Interviewer: The target is the thiamine biosynthesis protein ThiS from Micrococcales: MESRSAPVPGPGTGASLPEIEVHLFAAVAAALGAERMLLRAGTVDEALGQLRAATDAPGARVLDSCSLLVNSVVCRDRTRALAPGDRVDVLPPFAGG

The starting design is a 63-residue minibinder: PSFSEKILRDFFEFMQAFEEIFERLAKEGKSEEAFRELFELFLRHLKEFIRFFKRELRRELKQ

Predicted starting complex, target first:
């Protein structure tokens, strides 16, 4: 696709990365200023990297301690591939203080 | 906020998060294994809350 007003990189950028919904809870939502975000990421690790980049050092520290769900299923392998429309829930540990 | 207000807010947020996730799991008809894993995650968070609550209660009793 060409002729778009915004630059669109070649294949393998936004078009090859699935758009996913990230749902943030409690301290993570506070750190990101949002309870829901749309991201383009191929793996859970990539999604987490984008979240870390969108917050400060305390927020990144909270993210490092979170539990993760993909489509409501606990995800332990963060290199797992994501598909378009996947939902990722990011749950911080309860006792942050 | 008072000790009980803080505890109630933290508990409410915890319960609200898991209520939303459990509702979604039920609506999506996920497998028994997926439900078991979510329930075990819930229990881990509940244990964290209980540990936090006991620590706060001990602090209040020492004052």
């Amino acid at each position: 696709m060409e002729s778009r007003s915004a630059p669109v990189p070649g294949p393998g950028t936004g078009a090859s990365l699935p758009e996913i919904e990230v749902h943030l809870f409690a301290a993570v939502a506070a750190a990101l200023g949002a309870e829901r975000m749309l991201l383009r990421a191929g793996t859970v690790d990539e999604a987490l990297g984008q979240l870390r980049a969108a917050t400060d050092a305390p927020g990144a520290r909270v993210l490092d301690s979170c539990s993760l769900l993909v489509n409501s299923v606990v995800c332990r392998d963060r290199t797992r591939a994501l598909a378009p429309g996947d939902r990722v829930d990011v749950l911080p540990p309860f006792a942050g203080g | 906020p008072s000790f009980s207000e803080k505890i109630l807010r933290d508990f409410f947020e915890f319960m609200q998060a898991f209520e939303e996730i459990f509702e979604r799991l039920a609506k999506e008809g996920k497998s028994e294994e997926a439900f078991r894993e979510l329930f075990e995650l819930f229990l881990r968070h509940l244990k964290e809350f209980i540990r936090f609550f006991k620590r706060e209660l001990r602090r209040e009793l020492k004052q």

How does it sit?

Designer: Two helices lie across the target's strands and loops. The first covers target F25, L69 and L91, and forms salt bridges with R87 and D89. The second runs past target V73 and V74, and both meet target F94. All structures and binding changes here come from computational prediction, not measurement.

Interviewer: Do L to W at position 38 and F to H at position 52 make the binder hold the target more firmly?

Designer: No, less firmly, by prediction. Binder L38 grazes target L69 and V74, while F52 rests against target F94 and A95. The mutant cannot be placed reliably, so its contacts offer no explanation.

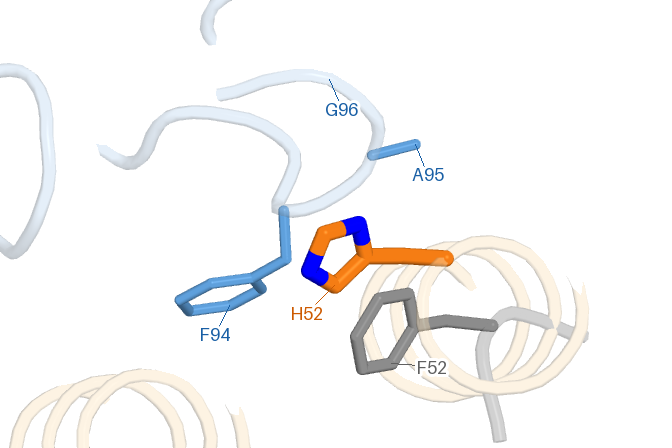
F to H at position 52 near target F94, A95 and G96, with the old side chain gray, the new one orange and target residues blue. Here and below, any dashes link polar atoms that lie close in one sampled model; only those that persist from model to model count as bonds in the text.

Interviewer: Should F to L at position 14 be avoided?

Designer: No, predicted binding rises greatly, making this the running best. The phenylalanine meets target F94, whereas leucine meets target L91, and binder F11 now reaches F94. The smaller hydrophobic side chain probably lets the helix settle more comfortably.

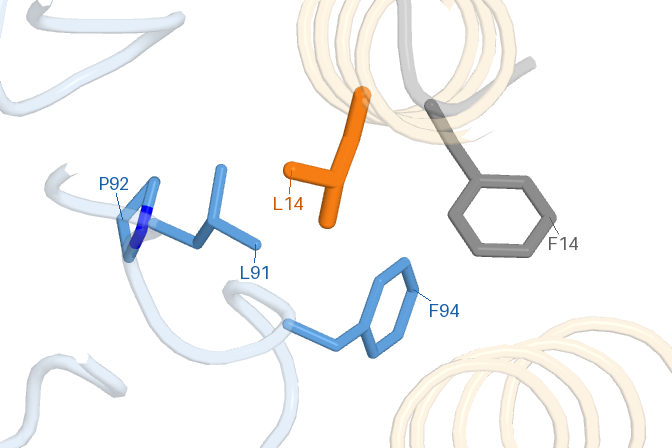
F to L at position 14, with target L91, P92 and F94.

Interviewer: Is binding better or worse after A to L at position 17 and F to R at position 18?

Designer: Worse, the prediction says. Position 17 keeps target F25 and adds L91. Position 18 keeps target L91, adds F94 and hydrogen-bonds to the P92 backbone. Burying arginine's charge may outweigh these gains, though neither replacement is isolated.

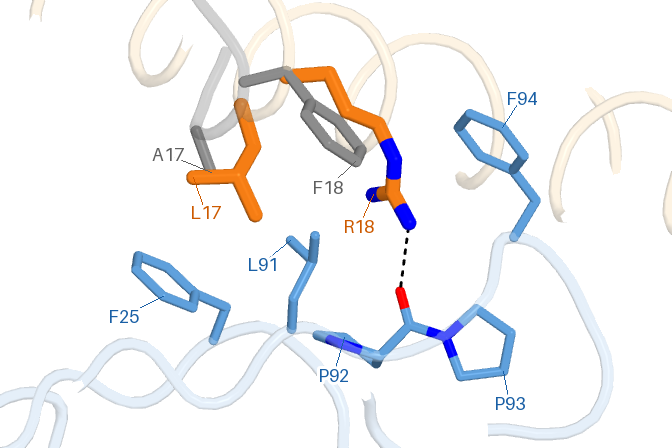
A to L at position 17 and F to R at position 18, with target F25, L91, P92 and F94.

Interviewer: Is the target bound less tightly after F to L at position 52?

Designer: Yes, less tightly, as modelled. Either side chain touches target F94. Binder E20 gains a salt bridge to target R87, but binder D10 and I21 lose target A26 and D89 respectively. No clear cause emerges.

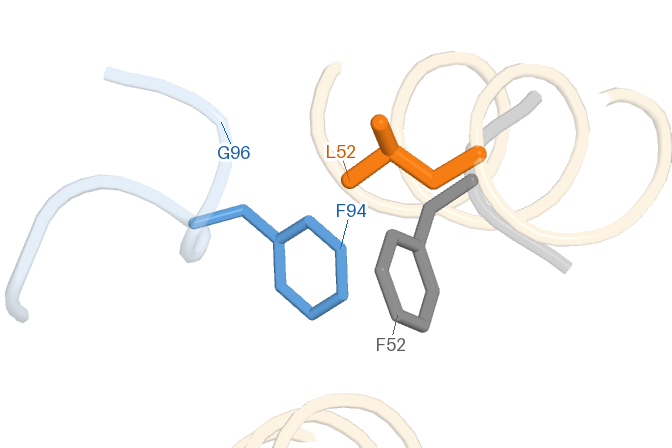
F to L at position 52, with target F94 and G96.

Interviewer: Imagine the running best with only K to I at position 30. How does its affinity compare?

Designer: Predicted affinity is lower. This loop position touches target V73 either way, but binder L14 loses target L91. A branched, greasy residue may suit the loop less than flexible, charged lysine.

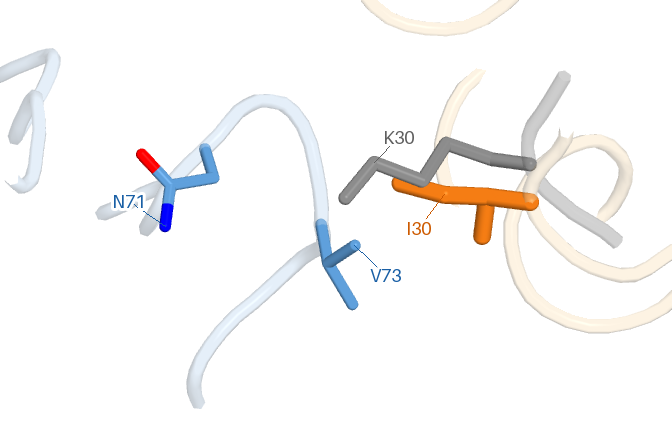
K to I at position 30, with target N71 and V73.

Interviewer: Is complex formation favoured or disfavoured by F to W at position 11 and L to F at position 14?

Designer: Disfavoured, in the prediction. Position 11 stays against target F94, while position 14 moves from target L91 back to F94. Undoing the earlier gain is a likely cause, though tryptophan may contribute.

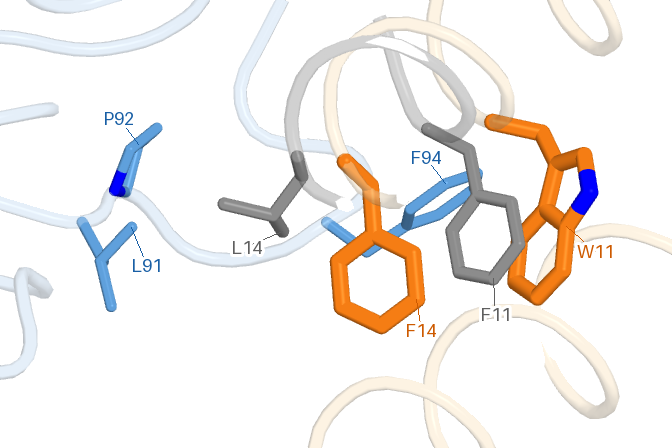
F to W at position 11 and L to F at position 14, with target L91, P92 and F94.

Interviewer: I'm curious whether I to L at position 21 and F to V at position 52 give a firmer hold.

Designer: Yes, the computed hold is firmer, and both carry forward. Position 21 trades target L69 and S72 for F25, keeping D89 and L91. Valine keeps target F94, and binder E20 gains target F25 and a salt bridge to R36. Leucine's shape may fit the strands better, but the credit belongs to the pair.

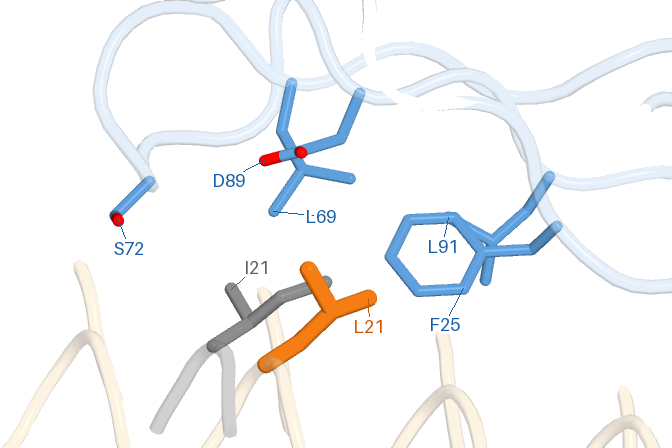
I to L at position 21, with target F25, L69, S72, D89 and L91.

Interviewer: Should F to Y at position 11 with E to F at position 48 be avoided?

Designer: Yes, predicted binding drops. Position 11 loosens its contact with target F94, while position 48 keeps F94 and adds target G96. The extra aromatic surface apparently fails to compensate.

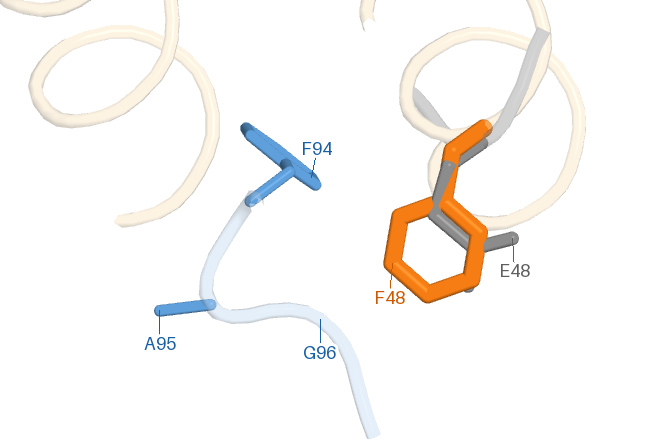
E to F at position 48, with target F94, A95 and G96.

Interviewer: Does it bind better or worse with L to A at position 14 and L to I at position 21?

Designer: Far worse, as modelled. Alanine keeps target F94 but loses P92, while isoleucine retains leucine's partners. Binder E20 loses target F25 and R36, and binder R24 loses its hydrogen bond to target H23. Alanine may leave a hollow, although either replacement could be responsible.

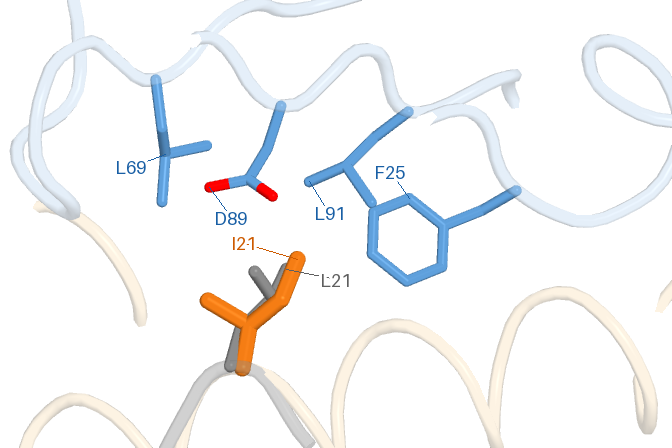
L to I at position 21, with target F25, L69, D89 and L91.

Interviewer: Does A to T at position 17 loosen the grip?

Designer: No, it is predicted to tighten it, giving a new running best. Alanine touches only target F25; threonine also reaches L91 and F94. A modestly larger side chain seems to fill the space between them, even as binder H45 loses its hydrogen bond to the target P92 backbone.

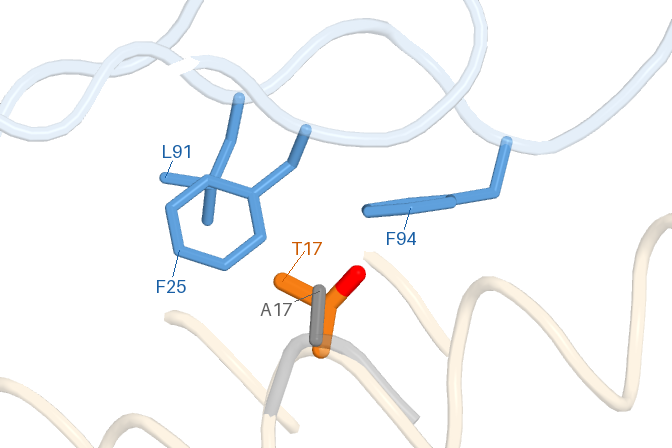
A to T at position 17, with target F25, L91 and F94.

Interviewer: Suppose we add L to A at position 25 and F to D at position 49. How does affinity compare?

Designer: Expected affinity is higher, and both join the running best. Position 25 only brushes target S72 either way. Aspartate keeps phenylalanine's contact with target A95, adds F94 and hydrogen-bonds to the A95 backbone, while binder D10 bonds to the target G96 backbone. Securing this tail may help, but neither replacement appears alone.

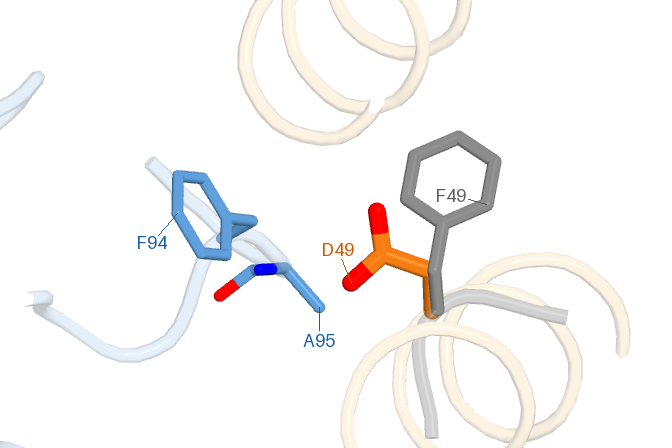
F to D at position 49, with target F94 and A95.

Interviewer: Does A to S at position 25 favour or disfavour the complex?

Designer: Neither, by prediction, so alanine stays. Binder R24 loses some packing against target H23, but both small residues merely skim target S72, probably leaving the hydroxyl little to do.

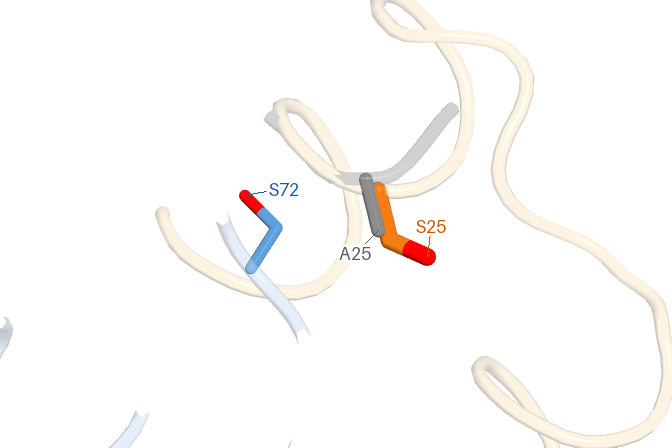
A to S at position 25, with target S72.

Interviewer: I wonder whether E to T at position 28 and D to L at position 49 leave the target more firmly bound.

Designer: No, about as firmly in the model, so the running best stands. Position 28 gives up its hydrogen bond to target S72 and salt bridge to R87. Leucine touches target A95 without the backbone bond. Binder E20 picks up target R87, which may compensate.

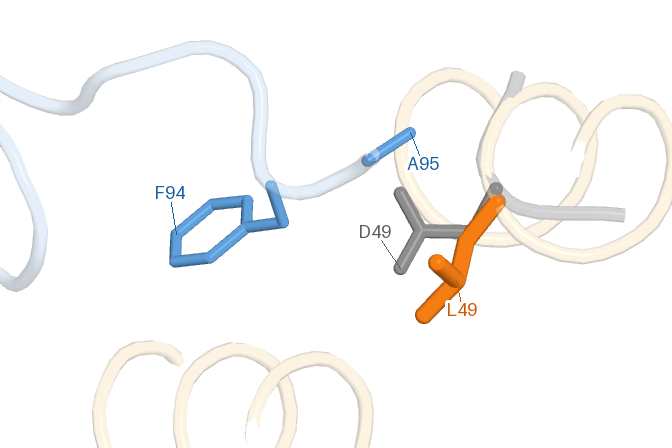
D to L at position 49, with target F94 and A95.

Interviewer: Should D to N at position 10 be avoided?

Designer: Not necessarily; it is predicted to be neutral, and aspartate stays. Both lie against target F94 and A95 and hydrogen-bond to the G96 backbone, suggesting that the charge is dispensable.

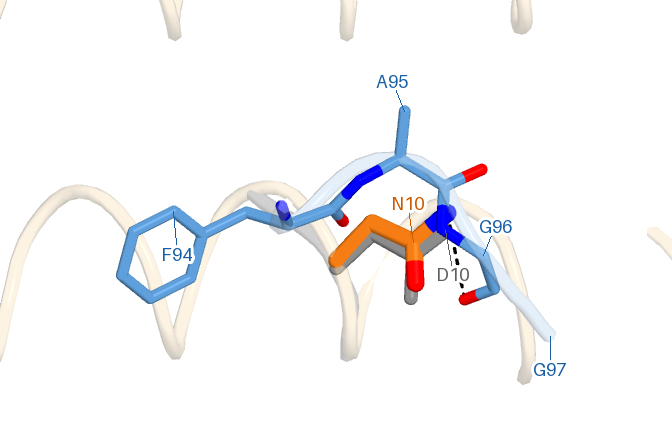
D to N at position 10, with target F94, A95 and G96.

Interviewer: Is binding better or worse after R to Y at position 24 and H to Q at position 45?

Designer: Far worse, in the prediction, and the binder shifts. Tyrosine still touches target R87 but lacks arginine's salt bridge to target D89 and hydrogen bond to H23. Glutamine keeps target F94 but loses histidine's hydrogen bond to target S67. Together, those polar links probably help position the helices.

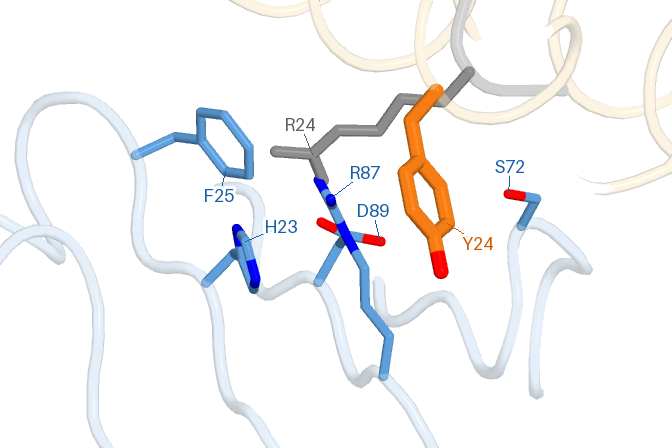
R to Y at position 24, with target H23, R87 and D89.

Interviewer: Is the target held less tightly after K to R at position 30?

Designer: No, about equally tightly, as computed, so lysine stays. Arginine lies against target N71 instead of S72 and V73, but preserves the hydrogen bond to the N71 backbone. Either long, positive side chain seems to serve.

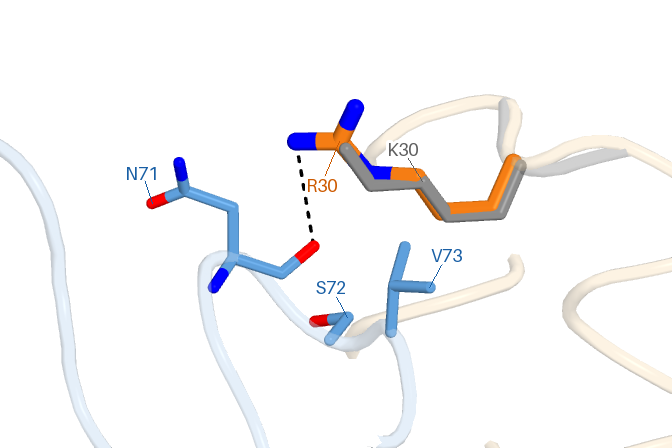
K to R at position 30, with target N71, S72 and V73.

Interviewer: Picture the running best with E to S at position 28 and D to K at position 49. How does its affinity compare?

Designer: Predicted affinity is far lower. Serine loses target S72 and R87. Lysine bonds to the backbone of target F94 instead of A95, and binder D10 loses its hold on target F94 through G96. Since threonine and leucine are tolerated together at these positions, I suspect the positive charge disturbs the tail, though serine may share the blame.

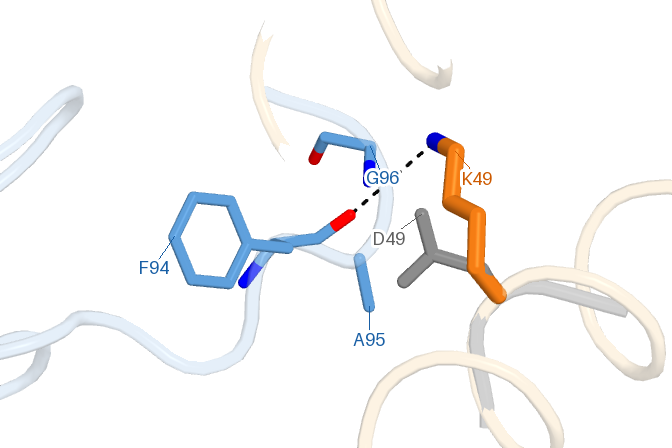
D to K at position 49, with target F94, A95 and G96.

Interviewer: Which design is best overall?

Designer: The one carrying L14, T17, L21, A25, D49 and V52, predicted to bind far better than the start: PSFSEKILRDFFELMQTFEELFERAAKEGKSEEAFRELFELFLRHLKEDIRVFKRELRRELKQ

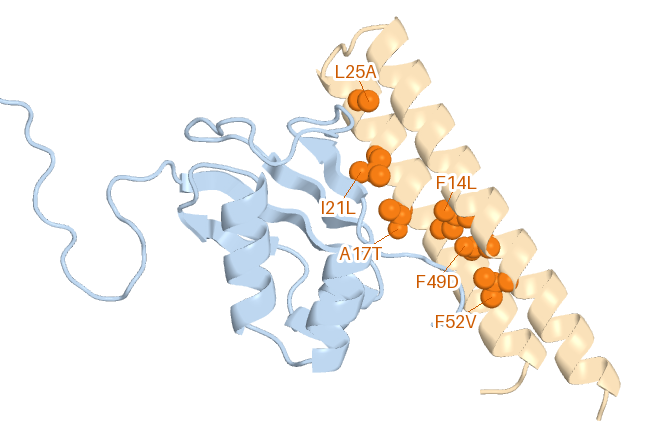
The whole final complex, with the target pale blue, the binder pale orange and side chains that differ from the start as orange spheres.

Interviewer: So what does this target want from a binder?

Designer: The predictions favour well-fitted side chains over target F25, L91 and F94: leucine at binder position 14 and threonine at 17, with F18 and L21 supported only by paired replacements. Around that core they favour polar links, from binder R24 to target H23 and D89, from binder H45 to target S67, and from lysine or arginine at 30 to target N71. Along the target's tail, they accept aspartate or asparagine at binder position 10, and aspartate or, in one pairing, leucine at 49.

They argue against phenylalanine at 14, isoleucine at 30 and, in place of phenylalanine, leucine at 52. With less certainty, because each comes with another replacement, they also disfavour alanine at 14, arginine at 18, lysine at 49, and giving up R24 and H45.